Designing an antibody Fv against a DUF4469 protein from Botrimarina

One arginine stands out on the surface we are looking at. It sits on a strand and is the only charged residue in a site built mostly of strands and loops. Our target is a DUF4469 domain-containing protein from Botrimarina, possibly just one domain of it, and our binder is an antibody Fv. Every structure and binding effect here is computed, and none is measured.

The target sequence is: MNLSTEAYGAVFAGGSVVLFARVAYSDESLVAPGDLSTAVYSVEEIDPCGVVDPVPVTGHTNVAVSPASLLSVGLETGSPWDVDEEGFNFRHEIDITAAPAFATAGKSYRIRFVLTPTAGQPIVVRFLIEAL

The starting binder is: VH: DVQLQESGPSLVKPSQTLSLTCSVTGDSITNDSWSWIRKFPGNRLEYMGFVDAFGETTYNPSLKSRISITRDTSKNQYYLDLNSVTTEDTATYYCANLAGVYWGQGTLVTVSA VL: DIVLTQSPATLSVTPGNSVSLSCRASQSVSDLLHWYQQKSHESPRLLIKYATTLESGIPSRFSGSGSGTDFTLSINSVETEDFGMYFCQQLASSPYTFGGGTKLEIK

Predicted structure:
Amino acid sequence: MNLSTEAYGAVFAGGSVVLFARVAYSDESLVAPGDLSTAVYSVEEIDPCGVVDPVPVTGHTNVAVSPASLLSVGLETGSPWDVDEEGFNFRHEIDITAAPAFATAGKSYRIRFVLTPTAGQPIVVRFLIEAL
Amino acid sequence: DVQLQESGPSLVKPSQTLSLTCSVTGDSITNDSWSWIRKFPGNRLEYMGFVDAFGETTYNPSLKSRISITRDTSKNQYYLDLNSVTTEDTATYYCANLAGVYWGQGTLVTVSA
Amino acid sequence: DIVLTQSPATLSVTPGNSVSLSCRASQSVSDLLHWYQQKSHESPRLLIKYATTLESGIPSRFSGSGSGTDFTLSINSVETEDFGMYFCQQLASSPYTFGGGTKLEIK
């Protein structure tokens, strides 16, 4: 039961972003905060053409987040979620107070969350972000 | 039930490499992140590093030139190599998962001539 | 590295009384702080995860509070099996450092 999702967005360079997703198992049941033992994210600068290897973003590698702050038990609806009417259960704002995450206009960044359940395989949630 | 057990030599000479094994039972090491932590005389704990579920490593910068953490998924084991040891590396070494829920019993390694 | 300062270094208590142990971080760690107990000749035991969440199987007399830089582990009505070392650990920034520990001992 391994899940990977990917979302796309944009942010002004030097700013931050609030990330939203619906994270579910393959049977479409929602991943709950109580299911997870840990959650971490990493940000890499990527070449969308795949020619240059990804470059880790300093200060944004294996950054832990608490499962209870990351996921809600049920789906929430409303702005800014406009993907569908079902809603989202995943929300996180990348903290840039200590180090920028999306510093260079024109660059693409991949944010990868690895959610480790108390039992079972890791769940990966990815966001592809263009800095403007 | 997940269980961790450290194994390796209890005595290592200065300048040699300290090599330890953590054997994991009850879960696949590809399902979690796995750490090495050591406790010095005087009850000071030091986080040494970890290997994640995908085989990527993160090390304490103070050890980065000397430390290597690797794994063998077919044996369900992960390993610590600490190069060029000195008597200051004398400690009890623990393996643990990243969340801190599962710990081995610890193994005392003494570095002495 | 984020430094965690635990106080007091030693806390003497008569069983049945309540105590609080302090952990202070050199910079904000949000709620990414765990508390461990370690008795002599044993491995650390996770008590509290994410500052306030009690780990499964840990008695309800243990509780955690705080966020940011100031954290407290409270033990309501200390029992004889509670004596030993207590450590905090931050997971906000690698390396995931530990505090220097508080020894809880019988008065």

H: marks the binder's heavy chain, L: marks its light chain, and residues without a prefix belong to the target. Numbering runs sequentially along each chain, with no antibody scheme. Each round makes a replacement in the best design so far, which we call the parent sequence.

We begin in CDR-L1 with L:L32->I, where the leucine rests against A64 and V65. With this replacement, predicted affinity falls sharply, and we keep the leucine. The variant cannot be placed reliably on the target. Isoleucine is just as hydrophobic but branches closer to the backbone, so shape probably matters here.

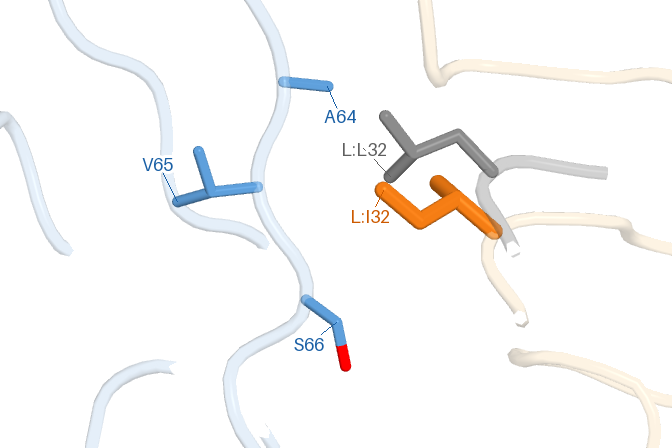
L:L32->I beside A64, V65 and S66, with the old side chain in gray, the new one in orange and target residues in blue. Only one of the repeated predictions is pictured each time, with dashes for its possible hydrogen bonds; the text counts only contacts that most of the models share.

Next comes H:D32->L in CDR-H1, replacing an aspartate that lies against T116. In this variant, predicted recognition of the target is far poorer, so the aspartate stays. No dependable complex emerges. A small polar group may suit the threonine's surroundings, or the aspartate may help shape its own loop.

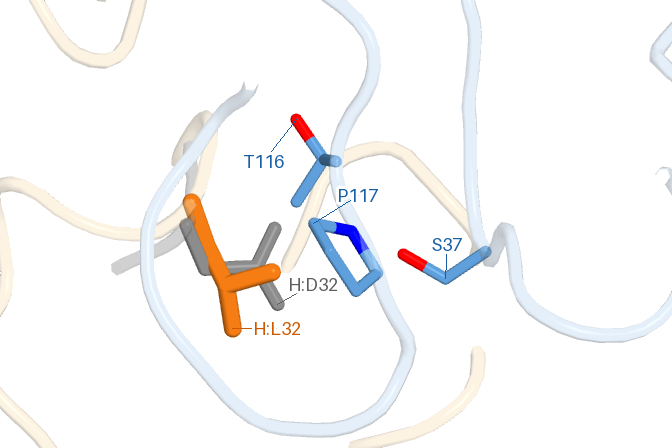
H:D32->L with S37, T116 and P117.

In CDR-L3, L:Y96->V replaces a tyrosine that hydrogen-bonds to the backbone of N62. Think of it as a large downgrade to predicted binding, and one we leave behind. The binding arrangement becomes uncertain. Valine has neither the hydroxyl nor the ring, and this round cannot tell us which loss matters.

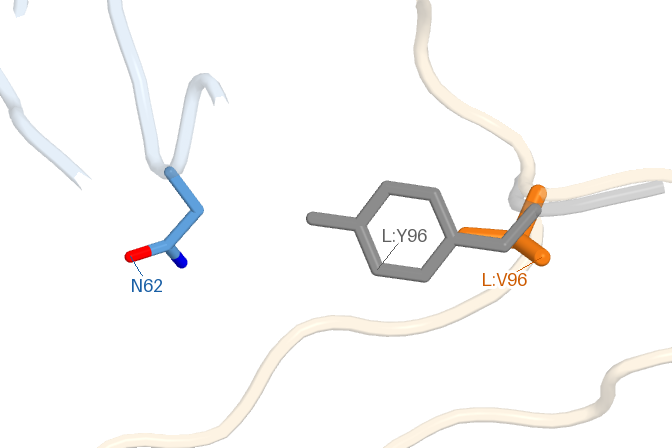
L:Y96->V near N62, laid onto the parent's pose.

Now take H:E56->V in CDR-H2, where the glutamate has no steady contact with the target. This yields a binder expected to grip more firmly, and it becomes the parent sequence. The valine only grazes N62 and R112, but nearby H:D52 gains a salt bridge to R112. Removing a neighbouring negative charge may let that aspartate settle against the arginine.

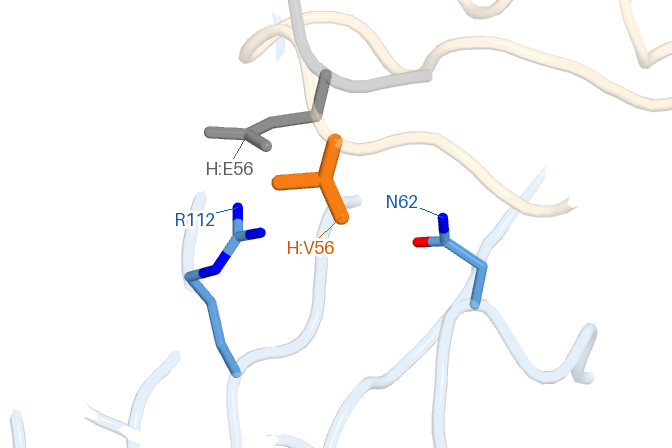
H:E56->V with N62 and R112.

We turn to CDR-L2 for L:Y50->W. The tyrosine hydrogen-bonds to the backbone of S37 and leans on S66 and P67. Given tryptophan, modelled binding drops, and we keep the tyrosine. The larger ring still meets S66 and P67, but the hydrogen bond goes, as does a contact between H:F54 and P122. Tyrosine seems to offer both a flat face and a well-placed hydroxyl, and tryptophan reproduces only the face.

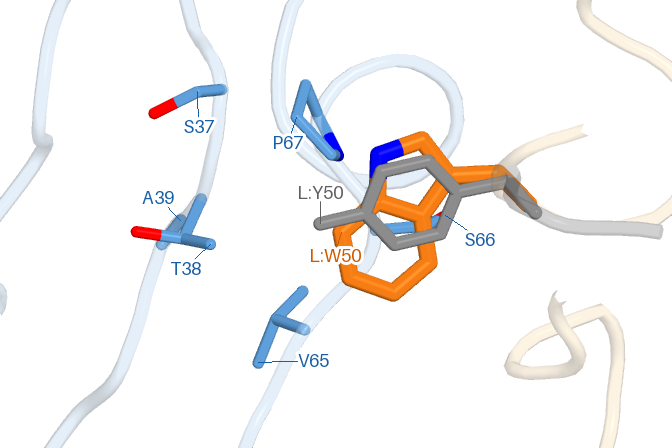
L:Y50->W with S37 to A39 and V65 to P67.

H:L98->S changes a CDR-H3 leucine that sits against T38. By the model's reckoning, this variant is a much weaker binder than the parent sequence, and it is dropped. We get no trustworthy view of its contacts. Serine is short and polar, so it probably cannot cover the threonine as leucine does.

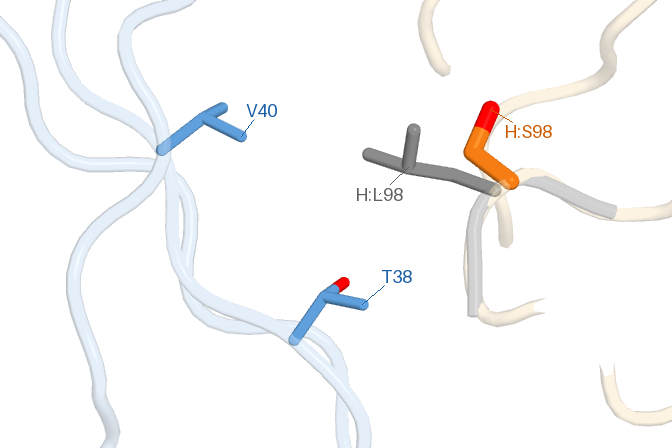
H:L98->S near T38 and V40, laid onto the parent's pose.

Back in CDR-H2, H:D52->G removes the side chain that forms the salt bridge to R112. With the binder modified this way, its computed affinity falls steeply, and the parent sequence stands. The variant finds no convincing position on the target. Glycine gives up the carboxylate and also loosens the backbone, and either could be responsible.

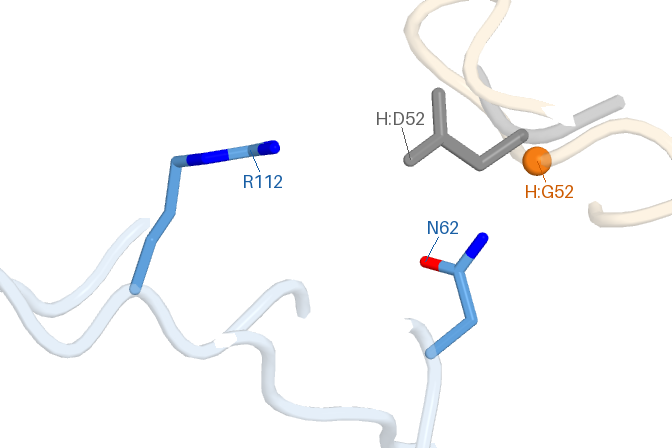
H:D52->G with N62 and R112.

Along the same loop is H:F54->L, where the phenylalanine covers V114, P122 and V124. In this variant, predicted recognition is about the same, so the parent sequence is unchanged. Leucine keeps V114 and V124 and touches R112 in place of P122, which suggests that another sizeable hydrophobic group can serve. Notice that the H:D52 salt bridge disappears at no apparent net cost, so that aspartate probably contributes more than charge pairing.

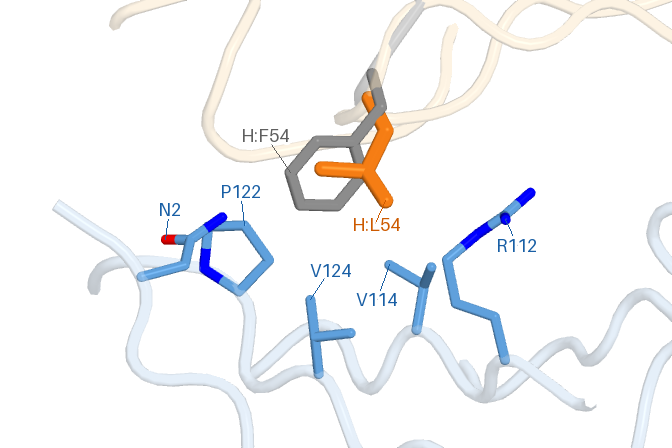
H:F54->L with R112, V114, P122 and V124.

With H:V56->S we revisit the valine that brushes N62 and R112. Think of this as roughly neutral for predicted binding, with valine remaining in the parent sequence. Serine makes no lasting contact. Since it does about as well as valine, the earlier gain likely comes from losing glutamate more than from any new packing at this position.

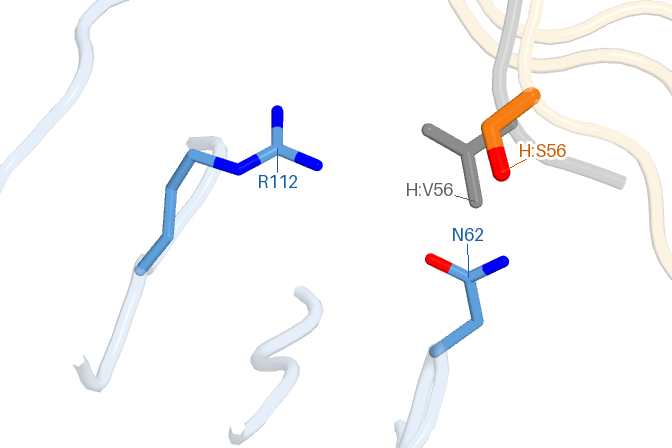
H:V56->S with N62 and R112.

H:F54->N puts an amide in place of the ring lying over V114, P122 and V124. The resulting binder is expected to grip far less firmly, and we set it aside. Its placement is unresolved. With leucine tolerated and asparagine not, the likely requirement is a nonpolar surface against the target's valines.

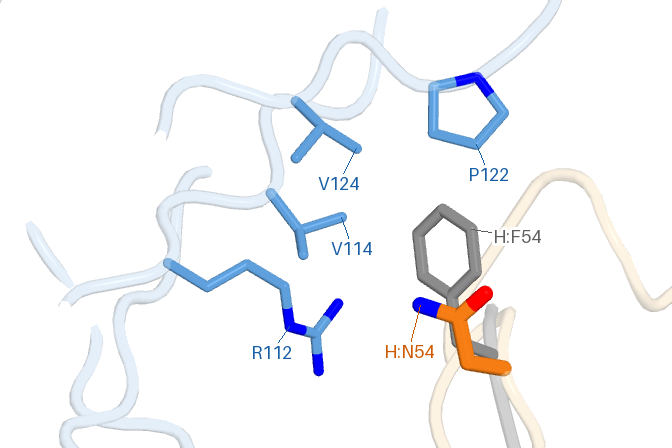
H:F54->N near R112, V114, P122 and V124, laid onto the parent's pose.

Next, H:D52->Y exchanges the aspartate paired with R112 for an aromatic residue. Given this replacement, predicted binding drops a long way, and the aspartate is retained. There is no reliable structure to inspect, but the ring may crowd the space near N62 and R112. Taken with glycine, this points toward a compact polar side chain, perhaps specifically an acidic one.

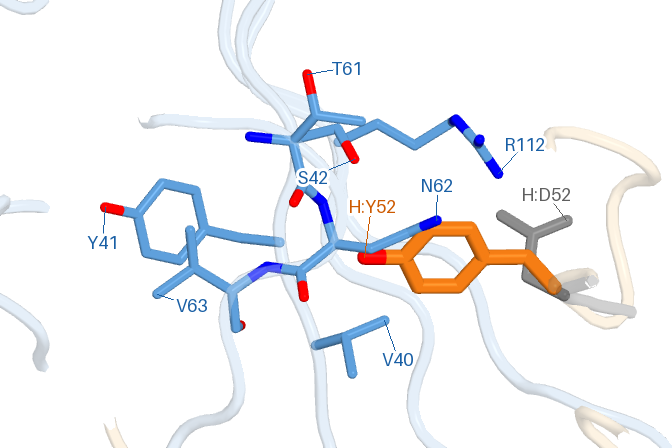
H:D52->Y near V40 to S42, T61 to V63 and R112, laid onto the parent's pose.

We return to the light chain with L:L32->K. In the current parent sequence, this leucine touches A64, V65 and S66. The model rates the variant a far weaker binder, so leucine stays. No clear docking emerges. Lysine would bring a charge against a largely nonpolar patch, and since isoleucine also fares badly, the spot appears to favor both leucine's shape and its hydrophobicity.

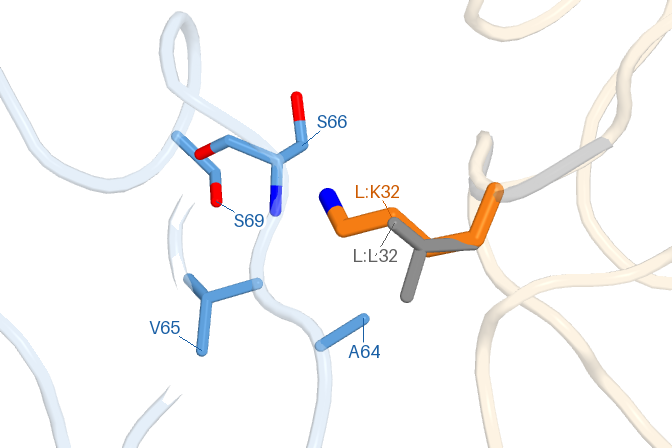
L:L32->K near A64, V65, S66 and S69, laid onto the parent's pose.

L:Y50->G takes away the tyrosine that reaches the S37 backbone and lies along S66 and P67. Through this replacement, expected affinity falls greatly, and the parent sequence holds. The complex can no longer be modelled with confidence. Tryptophan keeps the packing and costs less, so the ring itself probably contributes, over and above the hydrogen bond.

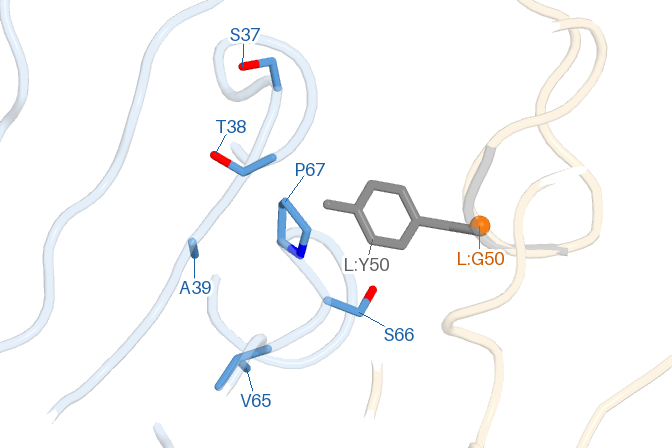
L:Y50->G near S37 to A39 and V65 to P67, laid onto the parent's pose.

Now consider L:P95->T in CDR-L3, where the proline makes no regular contact with the target. In this variant, predicted recognition is better, and threonine joins the parent sequence. It makes no regular contact either, and its neighbour L:Y96 loses the hydrogen bond to the N62 backbone. The contacts do not explain the gain, though removing proline may let the loop relax. We can also infer that the earlier loss at L:Y96 has more to do with the ring than with that bond.

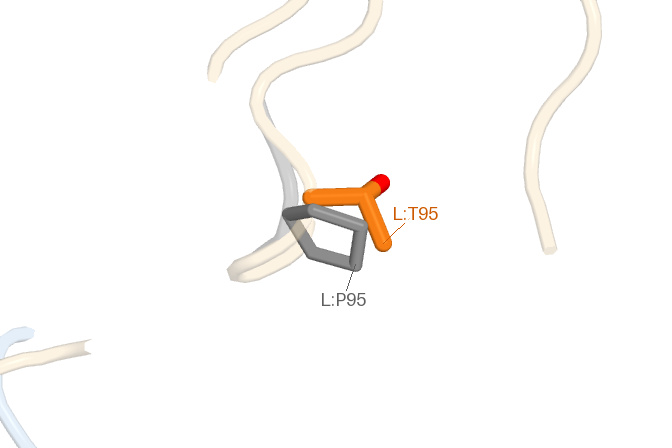
L:P95->T, with no target residue close enough to be drawn.

H:A53->V enlarges a CDR-H2 alanine that just skims P122. Think of it as an upgrade to predicted binding, which we carry forward. The valine settles against V114. Around it, H:D52 now packs against N62, H:F54 reaches R112, and H:N31 trades Q121 for P122. The extra methyl groups plausibly fill space over the hydrophobic strand and adjust how the heavy chain sits.

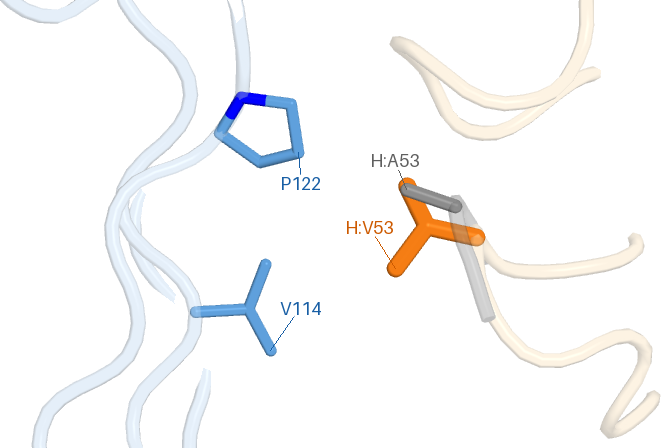
H:A53->V with V114 and P122.

In CDR-L1, L:D31->G removes an aspartate that hydrogen-bonds to S66. This yields a binder predicted to grip less firmly than the parent sequence, so we keep the aspartate. Glycine has no stable hold on the target, while H:N31 regains its contact with Q121. The missing hydrogen bond is the simplest explanation, although a more flexible loop could contribute.

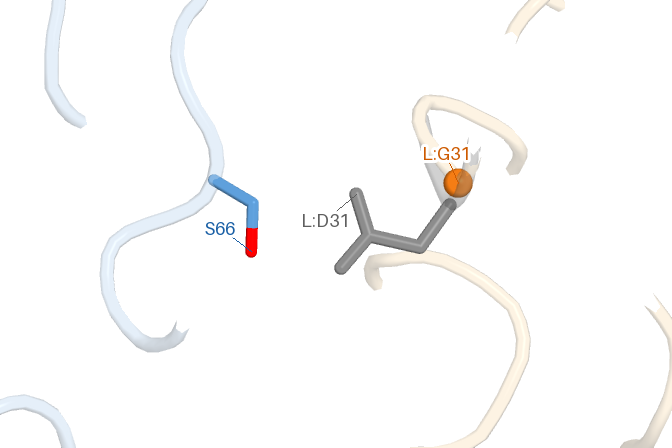
L:D31->G with S66.

That brings us to the best design overall, which carries H:E56->V, L:P95->T and H:A53->V. It is predicted to bind far better than the starting binder, and its interface is modelled with confidence.

Its sequence is: VH: DVQLQESGPSLVKPSQTLSLTCSVTGDSITNDSWSWIRKFPGNRLEYMGFVDVFGVTTYNPSLKSRISITRDTSKNQYYLDLNSVTTEDTATYYCANLAGVYWGQGTLVTVSA VL: DIVLTQSPATLSVTPGNSVSLSCRASQSVSDLLHWYQQKSHESPRLLIKYATTLESGIPSRFSGSGSGTDFTLSINSVETEDFGMYFCQQLASSTYTFGGGTKLEIK

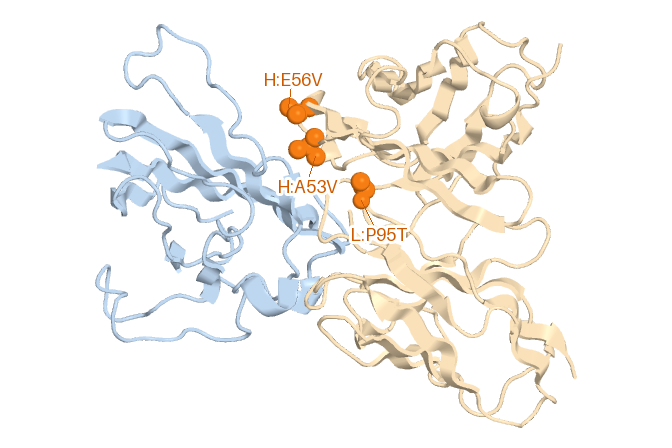
The whole final complex, with the target in pale blue, the binder in pale orange and the side chains that differ from the start as orange spheres.

So what does this target want? Around V114 and R112, the predictions favor hydrophobic side chains from CDR-H2: valine at H:53, and phenylalanine at H:54, where leucine does about as well when tried. They favor aspartate at H:52, which in the final design hydrogen-bonds to N62 and shows no steady salt bridge to R112. H:F50 also rests against N62, though no round tests it.

Along A64 to P67, the predictions favor leucine at L:32, a hydrogen-bonding aspartate at L:31, and tyrosine at L:50, which combines ring packing with a bond to the S37 backbone. Close by, they favor leucine at H:98 against T38. Some preferences involve no steady contact in the final complex: aspartate at H:32, tyrosine at L:96, threonine over proline at L:95, and a small uncharged residue at H:56.

The predictions argue against small polar residues at H:54 or H:98, glycine at H:52, L:31 or L:50, a bulky ring at H:52, lysine at L:32 and glutamate at H:56. They also advise care with replacements that look conservative, because isoleucine for leucine at L:32 and tryptophan for tyrosine at L:50 both cost predicted binding.